Q: How does this 77-residue minibinder sit on its target, holo-[acyl-carrier-protein] synthase from the Terrabacteria group?

Target: MIDGLGTDIIEIARIEAAMNRSPAFSKRLFTEAEVSYCSARGRPAQHFAGRFAAKEAVIKALGRAVPWREIEILNDERGKPVCTLHGKAREIAAGRRVLVSISHCETYSTAVAIALLEA

Starting design: MTERQRRLYEAFRAAFRRYRDAAERGDVPYAEYKRLQSEYERAADAFVKAIEESDEYVPDDEKRDALYRLFNEVYDE

Predicted structure:
Amino acid sequence: MIDGLGTDIIEIARIEAAMNRSPAFSKRLFTEAEVSYCSARGRPAQHFAGRFAAKEAVIKALGRAVPWREIEILNDERGKPVCTLHGKAREIAAGRRVLVSISHCETYSTAVAIALLEA
Amino acid sequence: MTERQRRLYEAFRAAFRRYRDAAERGDVPYAEYKRLQSEYERAADAFVKAIEESDEYVPDDEKRDALYRLFNEVYDE
């Protein structure tokens, strides 16, 4: 059963500018695994922006603030983003499973998050 | 920095601290979290604008370096 839904859209250039202005920006928001993955892509800012939008969507779907680094979004073997919640984020999720989807165009990244109650 | 730029920097710093504390504490209602995030983002934008619009005698690379240092100070707190 769907218990929450969140969406977000972000300009890739805004994320790129924030990252260039301060390396602490990325350090506060993304796990080391996420930084490693995104930085290795041909367009790193696009992938960082996608994860930014996805974490915003997750917070909206949960309805409560959670620490950003405790929302970890990594791709599975098929290249699909998978959301893993750690620490306080996992506790606030209260057993709900969170699904995410990310899409990009040249200038924007967007994401959707769904919080599912397990029967 | 001018007096105005200093005031905007301190407003950005204070707004970010409130946002960070809520985010790290967690379990804050979404509406309150978004309000704090919006306040910090607006304060940051106002500060950047004030630096970028300063006296034309300041080279652009000096403005960039100042923003780099000052943003890192806020985000590393």

A: All structures and outcomes here are computed predictions, not measurements. The binder's helix 1 meets target R28, and the following loop runs along target R64 and A65. Helix 2 lays Y30 and Y33 against target I59, while helix 3 covers target R21 to F25.

Q: Each mutant is built on, and compared with, the best design so far, the template. A66 in binder helix 3 has no steady target contact. Is A66L predicted to bind less or more avidly?

A: More avidly, so it becomes the template. L66 has no steady contact either, so the interface doesn't explain the gain.

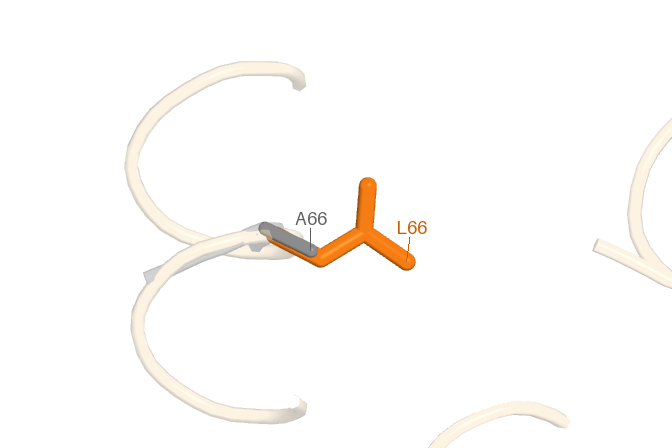
A66L has no target residue near enough to draw; close-ups show old side chains gray, new ones orange and target residues blue. Dashes in these pictures mark polar contacts in a single prediction; only those that persist from model to model count as bonds in the text.

Q: Binder F16 rests on target R28, and V28 shares a backbone hydrogen bond with target A65. Could F16Y+V28Q weaken the interaction?

A: Yes, it is predicted to. Both contacts persist and Q28 also leans on A65, leaving the cause unclear.

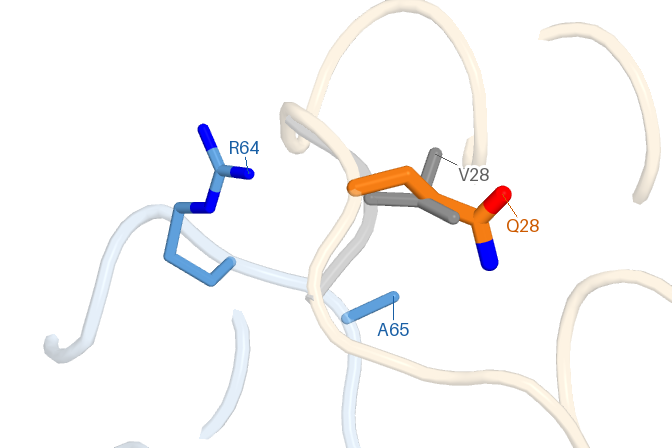
V28Q beside target R64 and A65.

Q: Binder Y30 lies against target I59, K60 and G63, while Y33 touches target I59 and A65 and hydrogen-bonds to W68. Is Y30M+Y33Q a stronger binder or a weaker one?

A: Far weaker in prediction, with no reliable placement on the target. Losing both rings probably uncovers the hydrophobic patch around I59.

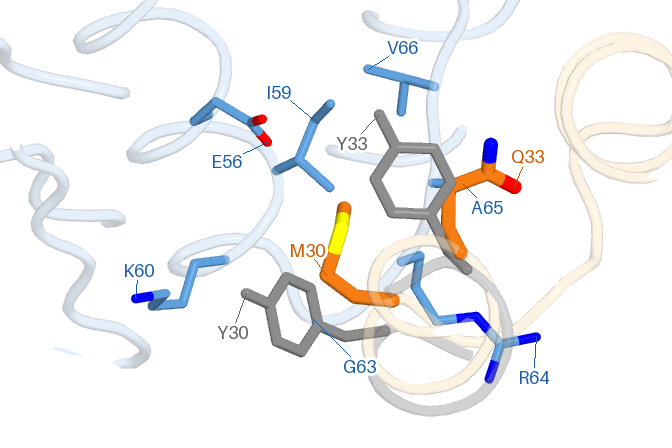
Y30M+Y33Q overlaid on the earlier pose, near target I59, K60, G63 and A65.

Q: Binder E24 forms a salt bridge with target R28, F71 rests on target R21, and E52 has no steady partner. What would you anticipate from E24R+Y33F+E52I+F71Y?

A: A large predicted decline, without a trustworthy pose. R24 may repel target R28, and F33 cannot hydrogen-bond to target W68, but neither swap is isolated.

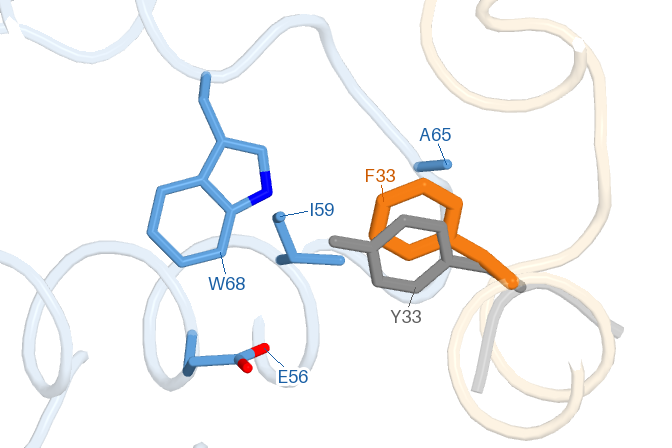
Y33F overlaid on the earlier pose, near target E56, I59, A65 and W68.

Q: In binder helix 3, R64 has no lasting contact and Y68 touches target P23. Is R64E+Y68N likely to make the binder stickier?

A: Yes, it is predicted stickier, and both swaps join the template. E64 forms a salt bridge with target R21, N68 settles against that arginine, and binder E41 no longer sits near the like-charged target E56. Better charge matching plausibly helps, though the swaps' shares are unknown.

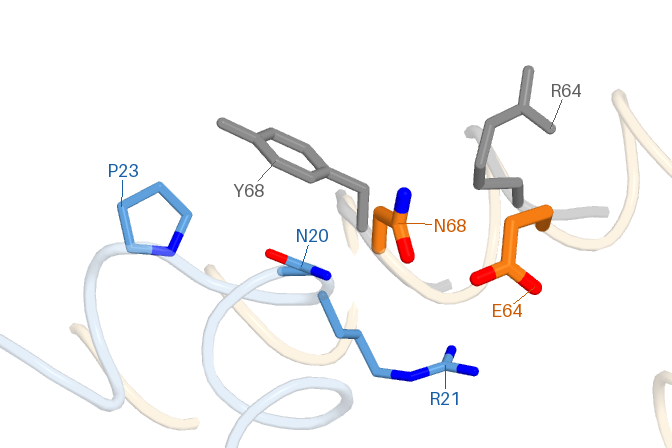
R64E+Y68N beside target N20, R21 and P23.

Q: The binder's own E56, in a loop, has no steady target contact. Should E56K be avoided?

A: Not necessarily; predicted binding is about the same, and the template stays. K56 finds no partner either, and binder E41 loses its salt bridge to target R14 at no evident cost.

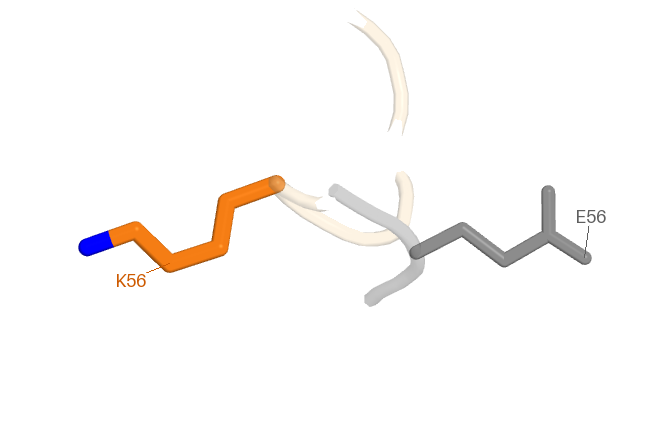
E56K, with the old binder overlaid on the new pose and no target residue in range.

Q: Binder Y33 touches target I59, A65 and W68. Does Y33Q alone bind less or more avidly?

A: Far less avidly, the prediction says, with no dependable pose. Glutamine can hydrogen-bond, but probably cannot replace the ring's broad packing surface.

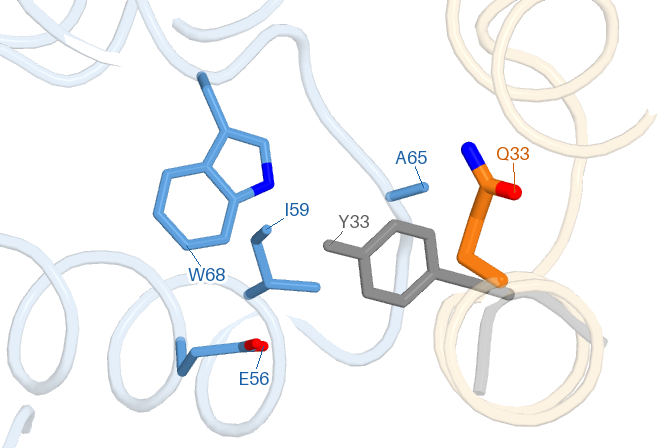
Y33Q overlaid on the earlier pose, near target E56, I59, A65 and W68.

Q: Binder Q37 hydrogen-bonds to target E56, N72 to target S22 and A24, and N68 touches target R21. Could Y33W+Q37N+N68D+N72D weaken binding?

A: Yes, a steep drop is predicted, and the placement is uncertain. Tryptophan may crowd the tyrosine's site and the shorter N37 may miss its partner, but blame cannot be assigned.

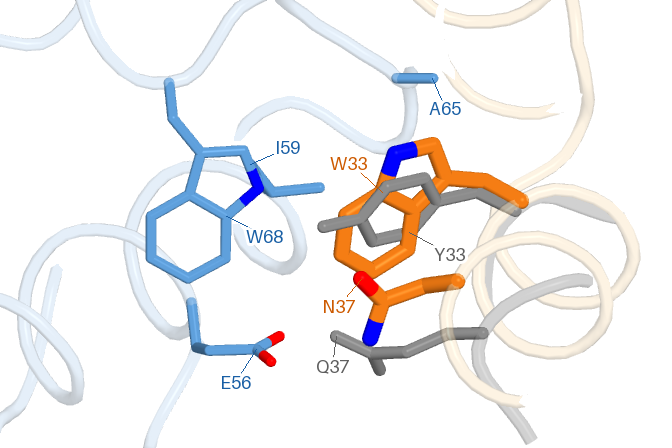
Y33W+Q37N beside target E56, I59, A65 and W68.

Q: Y19 in binder helix 1 grazes target W68. Is Y19P stronger or weaker?

A: Much weaker, as modelled. P19 has no steady contact, and binder D27 loses its bonds to target R64 and A65, though binder A23 and G26 gain contacts with target V66 and R64. Proline probably distorts the helix and shifts the loop.

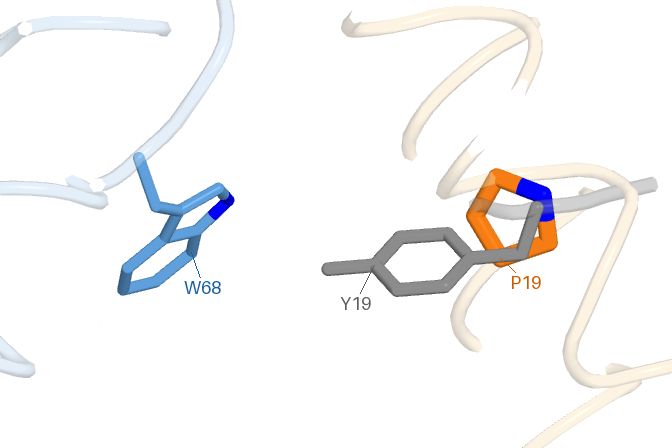
Y19P beside target W68.

Q: D76 in binder helix 3 sits against target A24. What would you anticipate from D76S?

A: Essentially no predicted change, so the template stays. S76 only brushes target A24 and R28, suggesting the old contact matters little.

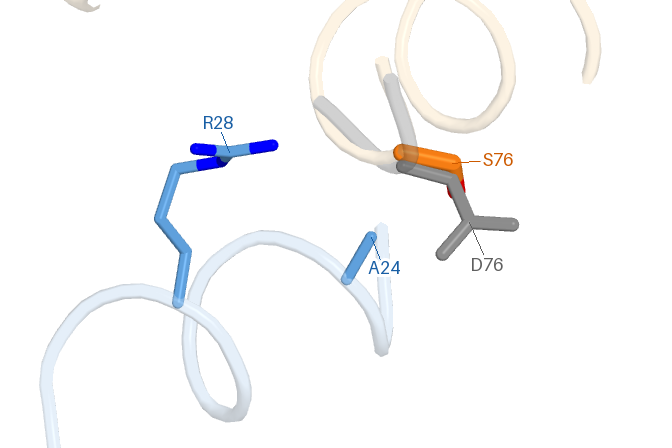
D76S beside target A24 and R28.

Q: Binder R20 lies on target R28 despite their like charges, E24 and E41 pair with target R28 and R14, and L67 touches target R21. Is R20Y+E24M+E41I+L67V likely to be stickier?

A: No, it is predicted far less sticky. Y20 hydrogen-bonds to target R28 and M24 meets target W68, but I41 and V67 hardly reach their partners. Binder positions 24, 41 and 64 all lose salt bridges, which may outweigh the gains.

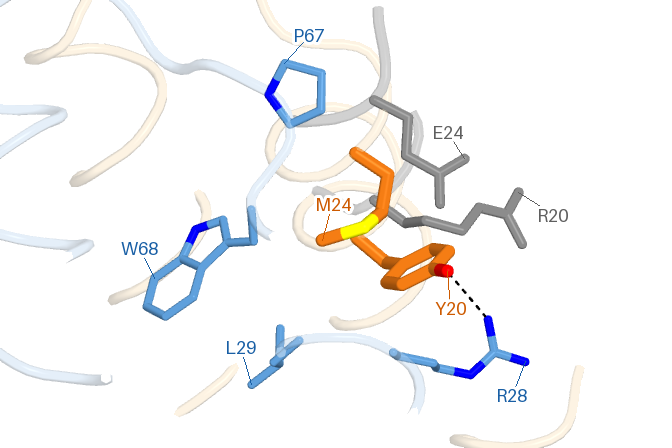
R20Y+E24M beside target R28, L29, P67 and W68.

Q: Binder Y75 covers target S22, A24 and F25, while R20, V28 and N68 meet target R28, A65 and R21. Should R20V+V28N+N68E+Y75Q be avoided?

A: Yes, predicted binding drops sharply and no clear pose emerges. Losing the Y75 ring may unseat helix 3, though any of the swaps could contribute.

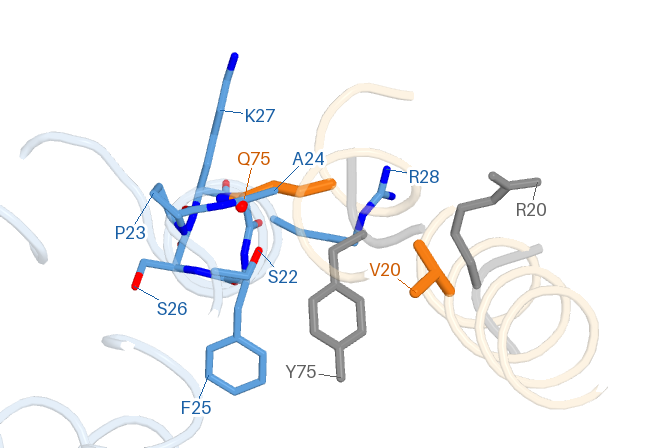
R20V+Y75Q overlaid on the earlier pose, near target S22 through R28.

Q: Binder F16 and the backbone of E77 contact target R28, P29 rests on target R64, and N68 on target R21. Does F16L+P29R+N68A+E77Q bind less or more avidly?

A: Far less avidly in prediction, with no reliable placement. Repulsion between the new R29 and target R64 is one possible cause.

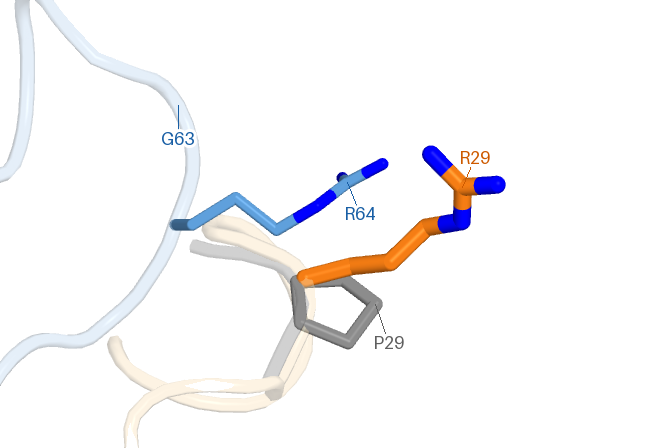
P29R beside target G63 and R64.

Q: Binder K34 grazes target E56, E52 has no steady partner, and F71 and D76 touch target R21 and A24. Could K34R+E52K+F71M+D76S weaken the interaction?

A: Unlikely; it is predicted to strengthen it, and all four enter the template. R34 has no steady contact, K52 sits near the like-charged target R21, and M71 and S76 only skim the surface. The benefit may be indirect: binder Y19 and A23 now press on target W68, and Y33 hydrogen-bonds to target E56. No single swap can be credited.

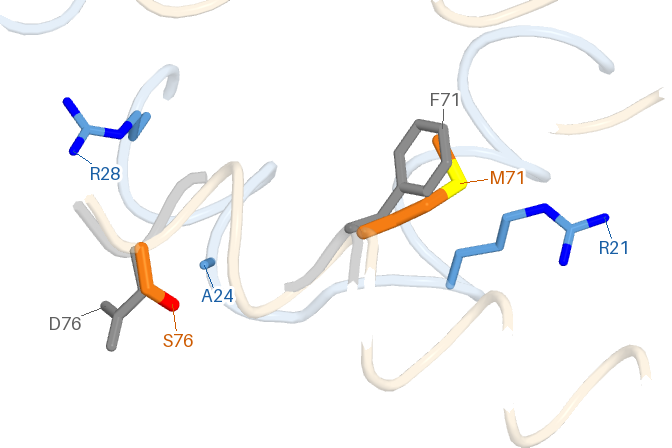
F71M+D76S beside target R21, A24 and R28.

Q: Binder R25 grazes target K88, Y30 covers target I59, K60 and G63, and N68 and N72 meet target R21 and S22. Is R25D+Y30V+N68Q+N72W stronger or weaker?

A: Far weaker, as computed, with no convincing pose. Valine may be too small for the tyrosine's site, and tryptophan probably forfeits N72's hydrogen bonds.

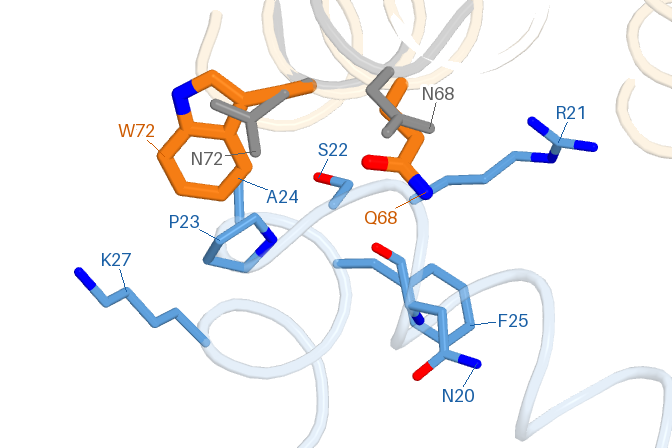
N68Q+N72W overlaid on the earlier pose, near target N20 through F25.

Q: Binder E24 pairs with target R28, and Q37 hydrogen-bonds to target E56. What would you anticipate from E24K+Q37W?

A: A large predicted decline, with the placement in doubt. Lysine may turn attraction into repulsion, and tryptophan may be too bulky for the glutamine's polar site.

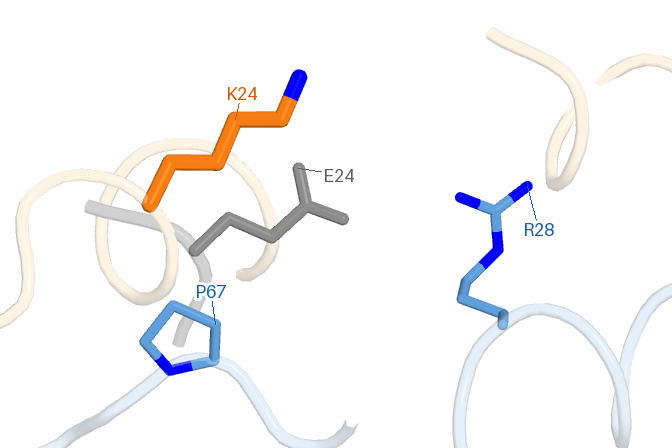
E24K beside target R28 and P67.

Q: Binder Y30 still lies on target I59, K60 and G63, and Y75 on target S22, A24 and F25. Is Y30F+Y75F likely to be stickier?

A: No, it is predicted much less sticky. Both rings keep their contacts, yet binder Y33 loses target E56, and binder D45 loses a salt bridge to target R14. One or both hydroxyls seem to matter, though the local contacts don't show why.

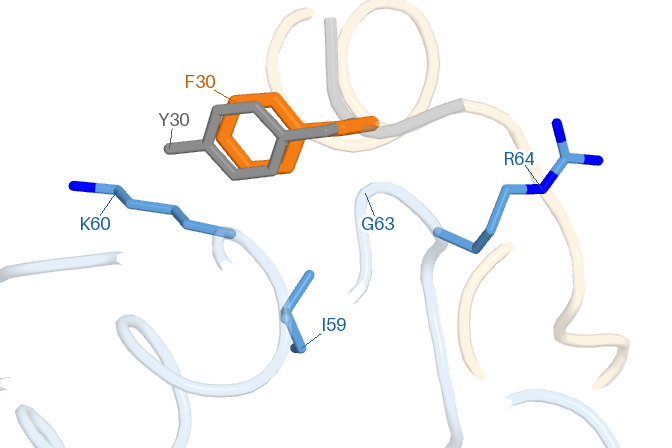
Y30F beside target I59, K60, G63 and R64.

Q: Which design is best overall?

A: The one carrying K34R+E52K+R64E+A66L+Y68N+F71M+D76S. It is predicted to bind far better than the start, with a confidently modelled interface.

Final design: MTERQRRLYEAFRAAFRRYRDAAERGDVPYAEYRRLQSEYERAADAFVKAIKESDEYVPDDEKEDLLNRLMNEVYSE

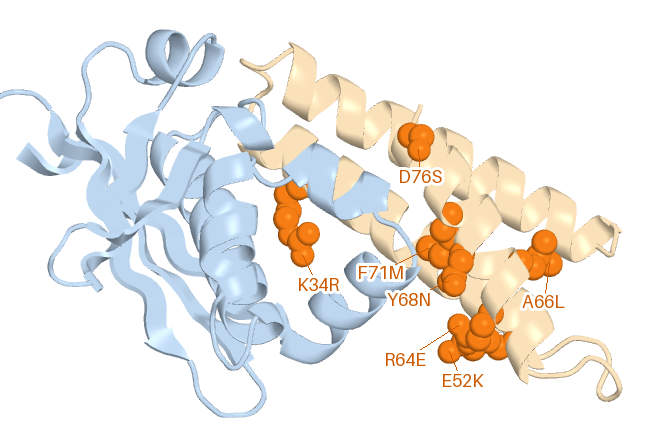
The final complex, with the target pale blue, the binder pale orange and side chains differing from the start as orange spheres.

Q: What does this target want from a binder?

A: The predictions favor tyrosines at binder positions 30 and 33, over the patch around target I59, and at 75, against target S22, A24 and F25. The evidence is most direct for Y33, the only one swapped alone.

They also favor acidic side chains facing the target's arginines: binder E24, D27, D45 and E64 pair with target R28, R64, R14 and R21, respectively. Binder amides Q37 and N72 supply hydrogen bonds, while Y19 and A23 offer a ring and a small side chain to target W68. These preferences rest mostly on contacts and combined swaps.

The predictions argue against proline at binder position 19 and against stripping the hydroxyls from Y30 and Y75 together. More tentatively, they disfavor positive charge at binder positions 24 and 29, and tryptophan at 33, 37 or 72.